Substitutions in a minibinder against a Chloroflexota globin domain-containing protein

The target was a globin domain-containing protein from Chloroflexota.

Target sequence: MDKVLLKESFERISRQKEAFAATFYQRLQEKCPHLLPFFANVDIKRQQTSLMATLAVLVRGIEQGDDLSPIFRKLGRVHHERHIRAEHYPDFGSTLMETLAQFDPEWTREHREAWAAALDQCVRGMMESYDPGATVYRVQISGVRTRRDSLPVS

Starting minibinder: DDDDDDDEAEEKLFEILEIIPNVAKAVEDKDEKEQIELVKKKAKYIKKQLKDLLDKIDDEDMKKFIRYFVEAFIDFQFQENPKLKDIFLKEVFG

The two are predicted to dock like this:
Amino acid sequence: MDKVLLKESFERISRQKEAFAATFYQRLQEKCPHLLPFFANVDIKRQQTSLMATLAVLVRGIEQGDDLSPIFRKLGRVHHERHIRAEHYPDFGSTLMETLAQFDPEWTREHREAWAAALDQCVRGMMESYDPGATVYRVQISGVRTRRDSLPVS
Amino acid sequence: DDDDDDDEAEEKLFEILEIIPNVAKAVEDKDEKEQIELVKKKAKYIKKQLKDLLDKIDDEDMKKFIRYFVEAFIDFQFQENPKLKDIFLKEVFG
């Protein structure tokens, strides 16, 4: 993973962090209306703060070489307790990737690959918090769910 | 899980996190002395709020999670001003 590309991309996006965060949630609402109930009682400014704080944690941890698994495991537990399921992560992830590309004027295939790898690390850590017993139960009823793209903090 | 009152802790964490961008914006129209004074004042407030929050938490991994989020967000919000960033982090975590 190219840590320098990731950090520089985040710095450029961060110059428009309010517009970026607002655009992400607008796009998510338009593309993934089935996710709206997860935001029904949450202040929009808090959601935007949570998104930017989570991205800051991800980018910083990768730059520093920190083990982020415990942090994202806790984040995944919060999502699981709020009934966010593994199948919801691809919609958040694809929407986030589109919005990153929109707000980084230097966006390239290498930036996509760096961000995708970073987001996969986040989602992988979050999926470690999901109960294997509960997952097996869902597999018997709803099919296999394992992981995909990362989600913002809700 | 055994703590459904995590909503109170989460609310407190978000209150702490929201102060940081407010400080970053407030220093934009101040001279260097005023910037340093404001950052120190707000960092001391955050230090106290963070201590109060962490003292109510028994889970050491959750404490590390909260500290990491606060540190990363200060770093992010002050990335263009390393001097104020270093002062902020030292006052909160020092």

All structures and outcomes described here were predicted computationally, and none was checked by experiment.

1. The first step introduced L17Q/F73R/D75E. Binder L17 had grazed target T49 and A53, F73 had rested on target T49, M52 and A53, and D75 had formed a salt bridge with target R60. Expected affinity fell sharply, leaving the starting design as the current lead. No reliable complex emerged, perhaps because arginine brought charge onto a largely nonpolar patch.

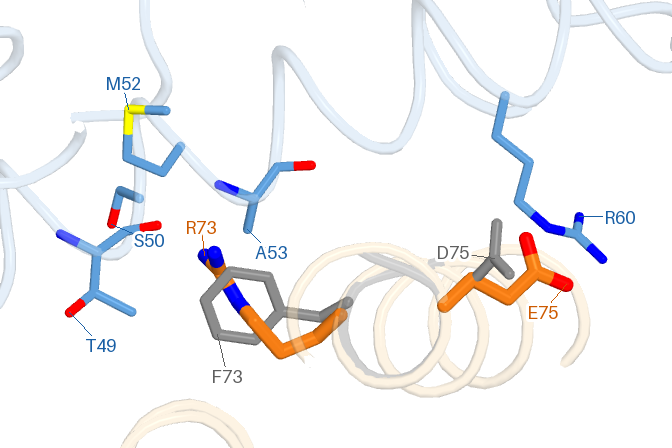
F73R/D75E overlaid on the earlier pose near target T49, M52, A53 and R60, with old side chains gray, new ones orange and target residues blue. In every panel, a dashed line is a polar contact in that particular model; some don't hold up in repeat predictions, and the text doesn't count them.

2. Y68A/E71R replaced a tyrosine that lay against target V57, D66, L68 and I71 and hydrogen-bonded to R60, D66 and the G61 backbone, and a glutamate paired with target R60. The pair was expected to reduce affinity greatly. The binder could not be placed with confidence, plausibly because alanine supplied neither the ring's surface nor its hydroxyl.

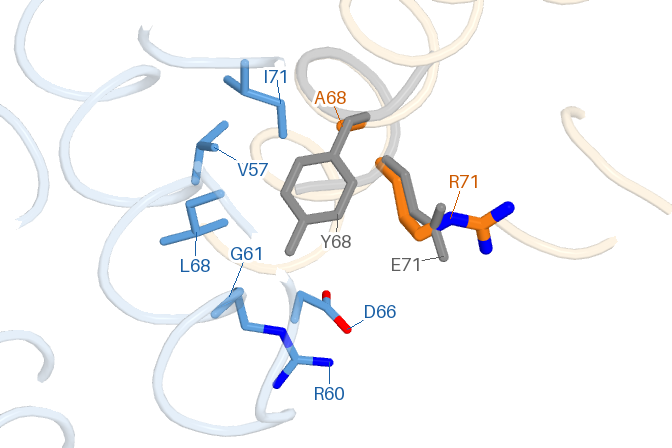
Y68A/E71R beside target V57, R60, D66 and I71.

3. E10R/E18D/E71W altered glutamates that had contacted target R82, T49 and R60, respectively. A large reduction in affinity was predicted. Binder R10 faced the like charge of target R82, D18 only brushed target R46 and T49, and W71 lay against target R60 and Q64. Turning a salt bridge into repulsion at position 10 probably contributed.

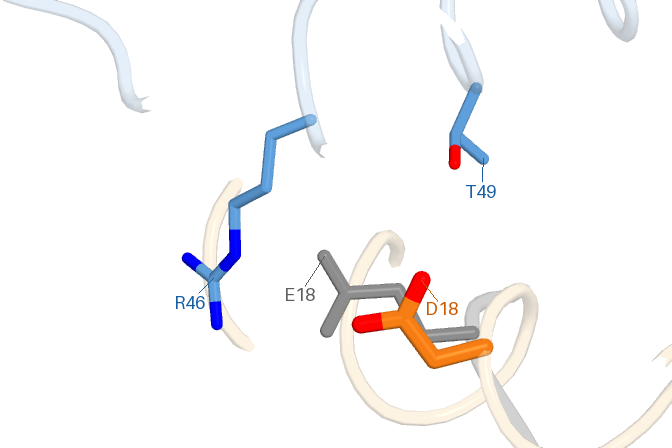
E18D beside target R46 and T49.

4. In F14L/Y68M/Q77L, the tyrosine changed along with F14, which had covered target R46 and S50, and Q77, which had grazed target K17. This step was expected to reduce affinity. Binder L14 kept the same partners and L77 packed against target K17, but M68 made only glancing contacts. Losing the tyrosine's packing and hydrogen bonds seemed the likeliest cause.

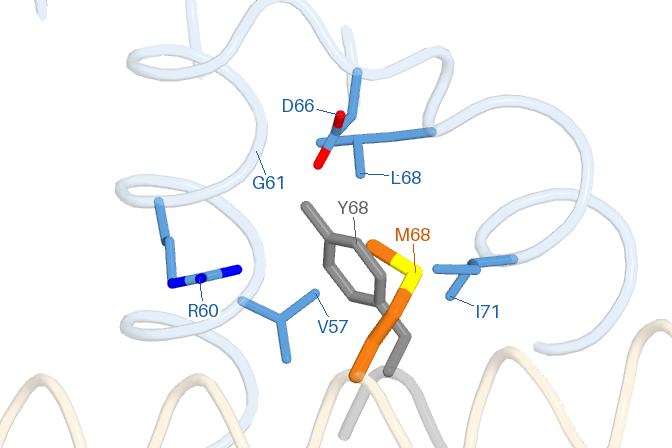
Y68M among target V57, R60, D66 and L68.

5. Y68A/E71R/F73A repeated step 2 and also removed the ring lying on target T49, M52 and A53. Predicted affinity dropped far below that of the current lead. No dependable binding geometry was found, presumably because the alanines left too little nonpolar surface to bury.

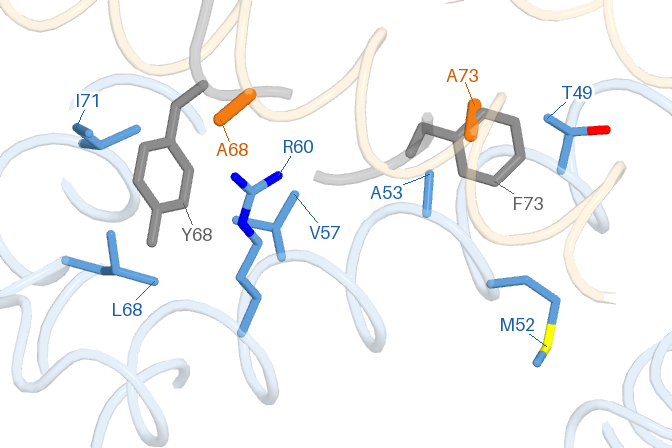
Y68A/F73A facing target M52, A53, V57 and I71.

6. Y68I/Q77R exchanged the tyrosine bonded to target R60 and D66, and the glutamine near target K17. These substitutions were expected to reduce affinity severely. The binder's placement became uncertain. Together with step 4, this suggested that hydrophobicity alone was insufficient at position 68, although R77 might also have repelled target K17.

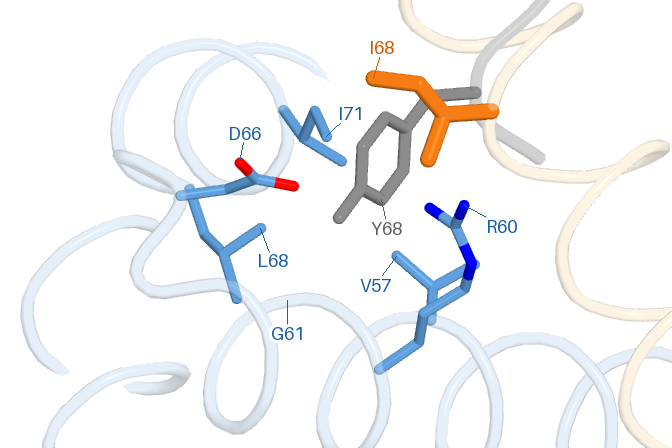
Y68I among target V57, R60, D66 and I71.

7. E15D/D75E shortened an acidic side chain with no stable target contact and lengthened the one paired with target R60. The exchange was expected to enhance affinity greatly, and the variant became the current lead. Binder D15 formed a salt bridge with target R46, while E75 kept its bridge and also packed along target R60, probably helped by its extra methylene. Binder D3 and D6 gained bridges to target R77 and K74, respectively. Neither substitution could be credited alone.

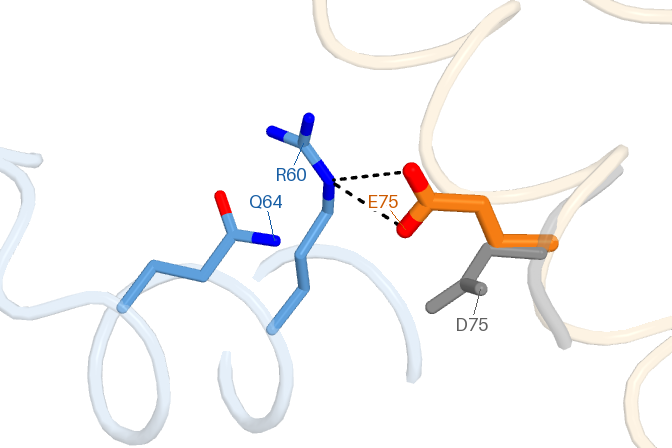
D75E beside target R60 and Q64.

8. Before E11Q/D15N/E80Y, binder E11 had paired with target R82, D15 with target R46, and E80 had lightly touched target R15. The model predicted reduced affinity. Both new amides hydrogen-bonded to target R46, and Y80 to the backbone of target E11, while the bridges from binder D3 and D6 disappeared. Removing several negative charges may have weakened attraction to this arginine-rich surface.

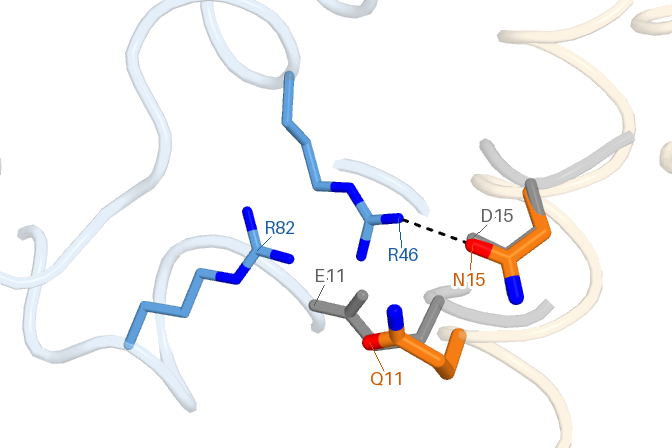
E11Q/D15N near target R46 and R82.

9. A72L/E75W enlarged an alanine set against target V57 and R60 and replaced the glutamate bridging to that arginine. Affinity was expected to fall steeply. The prediction gave no trustworthy complex; crowding at position 72, loss of the salt bridge, or both could have been responsible.

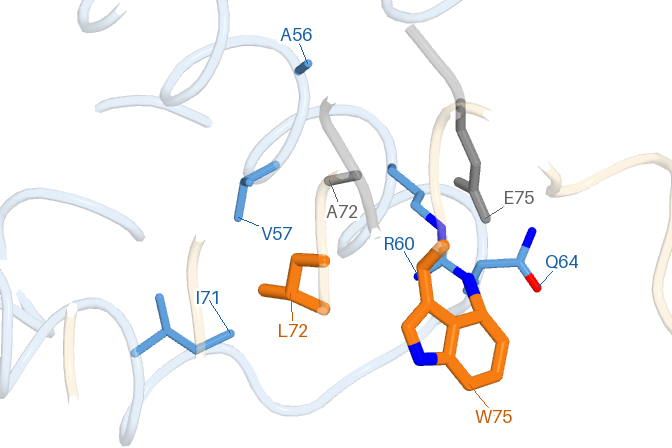
A72L/E75W near target A56, V57 and R60.

10. E18A/E75N neutralized E18, which now packed against target R46 and T49 and bridged to the former, and E75, the partner of target R60. The result was a large predicted loss of affinity. Binder A18 had no lasting contact, and N75 scarcely reached target R60. Length and negative charge probably mattered at one or both sites.

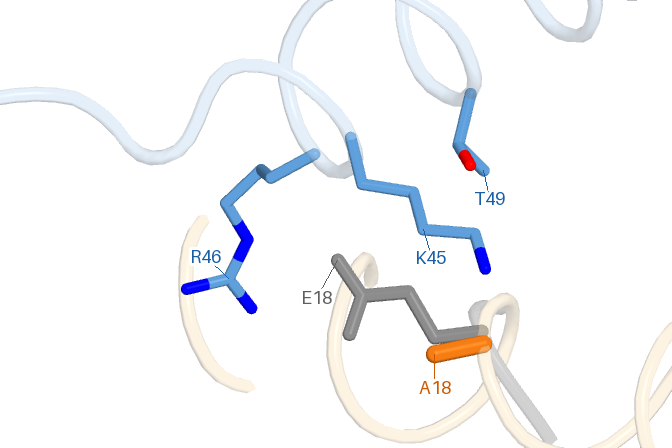
E18A opposite target K45, R46 and T49.

11. D4L/K25E changed binder residues that had no persistent contact with the target. The combination was expected to enhance affinity and was carried forward. Neither new side chain engaged the target, although binder E18 gained packing against target K45 and binder D3 lost its contacts, including an unfavorable approach to target E81. These shifts did not clearly explain the gain.

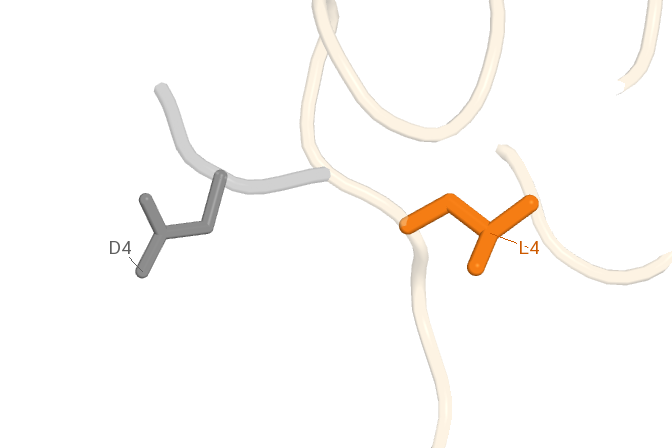
D4L, with the earlier binder overlaid on the new pose and no target residue near enough to draw.

12. D6N/Q79R replaced an aspartate that bridged to target K74 and R77 while lying near E81, and a glutamine that skimmed target E11 and S14. Expected affinity declined. Binder N6 hydrogen-bonded to target E81, and R79 only brushed target S14. The new hydrogen bond apparently did not repay the lost salt bridges.

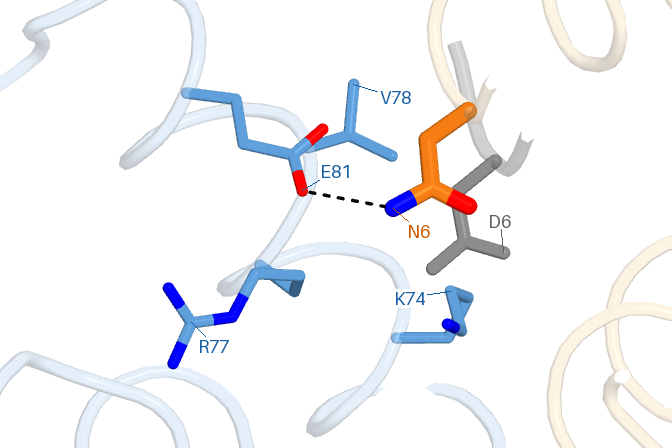
D6N near target K74, R77 and E81.

13. F14D/F69L/A72K affected the packing of F14 on target R46, T49 and S50, of F69 on target A53, T54, V57 and I71, and of A72 on target V57 and R60. It was expected to reduce affinity drastically. No convincing pose remained. Lysine may have crowded and repelled target R60, compounding the loss of aromatic surface.

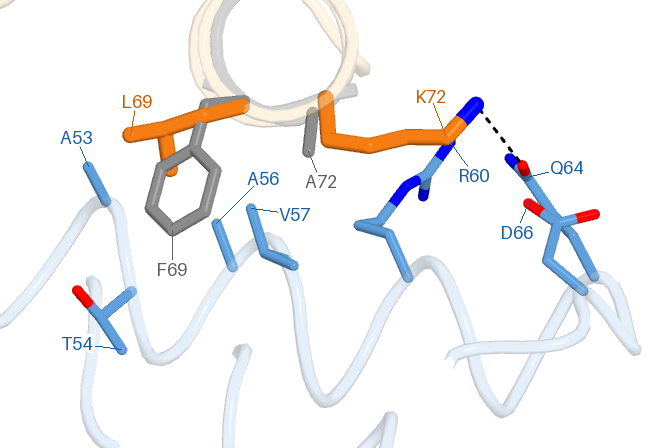
F69L/A72K facing target A53, T54, V57 and R60.

14. E18K/F65H/Y68G reversed a charge paired with target R46, replaced a ring resting on target I71, K74 and L75, and removed the tyrosine side chain beside target D66. Much lower affinity was predicted, and the binding mode was unresolved. Any of the substitutions could have contributed, since glycine also destabilizes helices, histidine is more polar than phenylalanine, and lysine repels arginine.

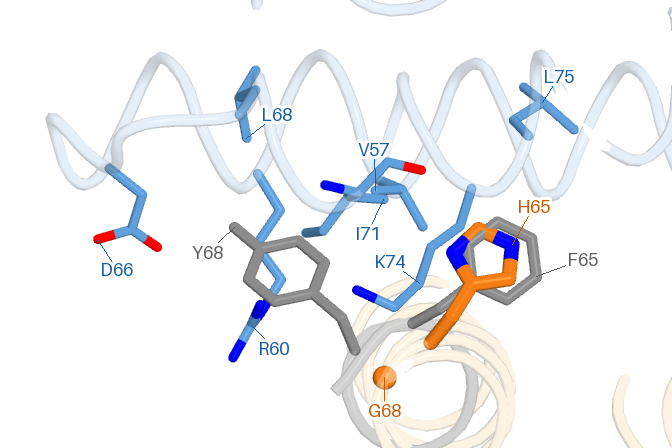
F65H/Y68G near target V57, D66, I71, K74 and L75.

15. Before E10Y/F14Q/E71R, E10 had touched target V78 and bridged to R82, F14 had covered target R46, T49 and S50, and E71 had paired with target R60. This step was expected to enhance affinity, and it supplied the next current lead. Binder Y10 spread across target L75, V78 and R82, Q14 hydrogen-bonded to target S50, and binder Q79 gained a bond to target S14. These gains may have outweighed repulsion between binder R71 and target R60, which still packed together. In hindsight, Y68A was the likelier culprit in step 2.

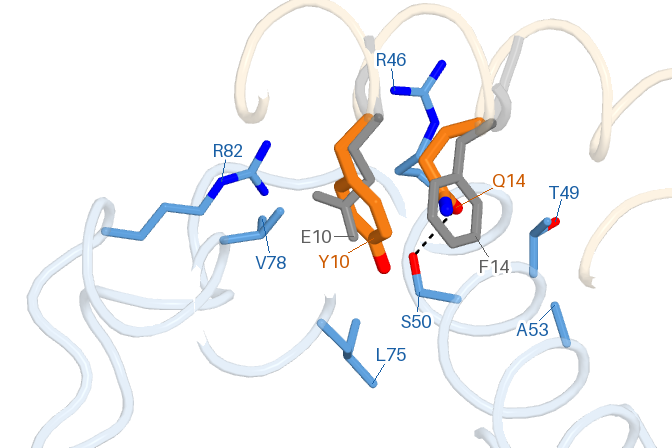
E10Y/F14Q beside target R46, S50, L75, V78 and R82.

16. D6S/F69R/E75K changed the acidic partners of target K74 and R60 and the ring seated on target A53, T54, V57 and I71. Modelled affinity was greatly reduced. No credible complex formed, probably because arginine was costly to bury and lysine confronted target R60 with further positive charge.

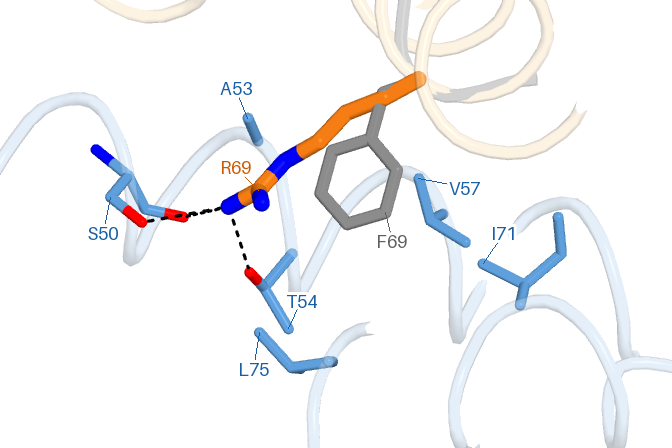
F69R facing target A53, T54, V57 and I71.

17. D15N/F73Y modified the aspartate bridging to target R46 and the ring on target T49, M52 and A53. Affinity was expected to remain essentially unchanged, and the current lead was kept. Binder N15 hydrogen-bonded to the same arginine, and Y73 retained the ring's contacts. Preserving these partners probably made the pair tolerable, suggesting that D15N alone did not explain step 8.

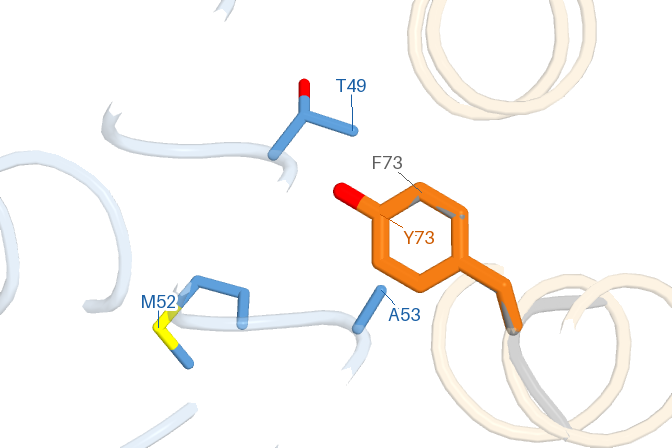
F73Y against target T49, M52 and A53.

18. F69L/F73M replaced the rings that together covered target T49, M52, A53, T54, V57 and I71. The substitutions were expected to reduce affinity strongly. Binder L69 reached only target A53 and V57, M73 reached only target A53, and binder D6 lost its bridge to target K74. Though hydrophobic, the replacements seemed too small to cover this surface.

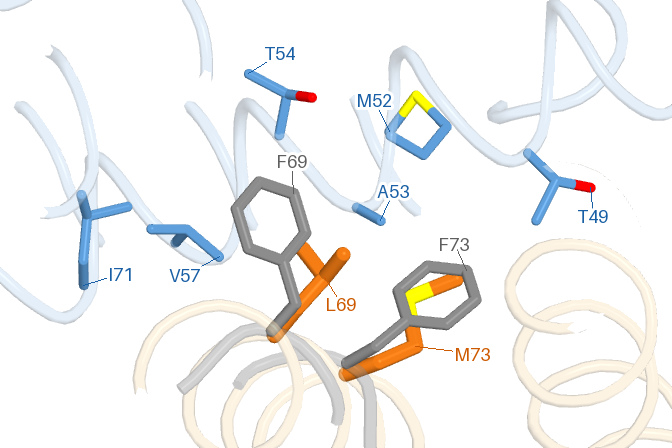
F69L/F73M facing target T49, M52, A53, T54, V57 and I71.

The best design came from step 15 and carried D4L/E10Y/F14Q/E15D/K25E/E71R/D75E. Its complex was predicted with confidence, and its expected affinity was far above that of the starting minibinder.

Final sequence: DDDLDDDEAYEKLQDILEIIPNVAEAVEDKDEKEQIELVKKKAKYIKKQLKDLLDKIDDEDMKKFIRYFVRAFIEFQFQENPKLKDIFLKEVFG

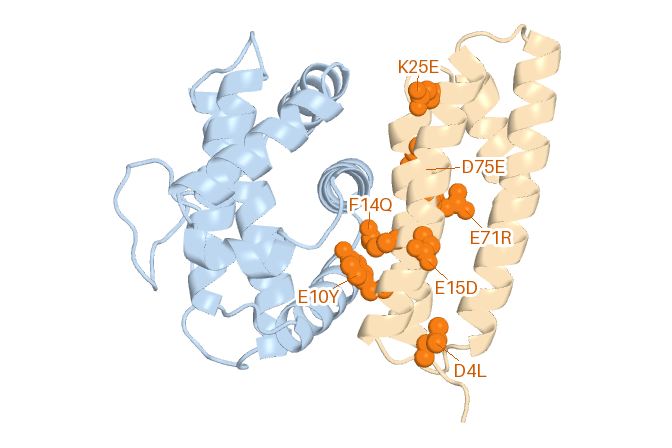
The whole final complex, with the target pale blue, the binder pale orange and side chains differing from the start as orange spheres.

Overall, the predictions favored an aromatic face on the binder's third helix. Y68 combined packing with hydrogen bonds to target R60, G61 and D66, F69 covered target A53, T54, V57 and I71, and position 73 accepted phenylalanine or tyrosine. Binder F65 and the never-varied F76 extended this face, while a small alanine appeared to suit position 72. Around this core, the favored designs placed acidic residues against basic ones: binder E75 at target R60, D6 at target K74, and E11, D15 and E18 at target R46, with asparagine tolerated at 15. Binder Y10 near target V78 and Q14 at target S50 were favored as part of a combined change. Variants that shrank or charged the core aromatics, enlarged position 72, or removed the negative charge at 6, 18 or 75 all had lower predicted affinity. Such changes appeared best avoided, although substitutions always came in groups and each position's role remained an inference.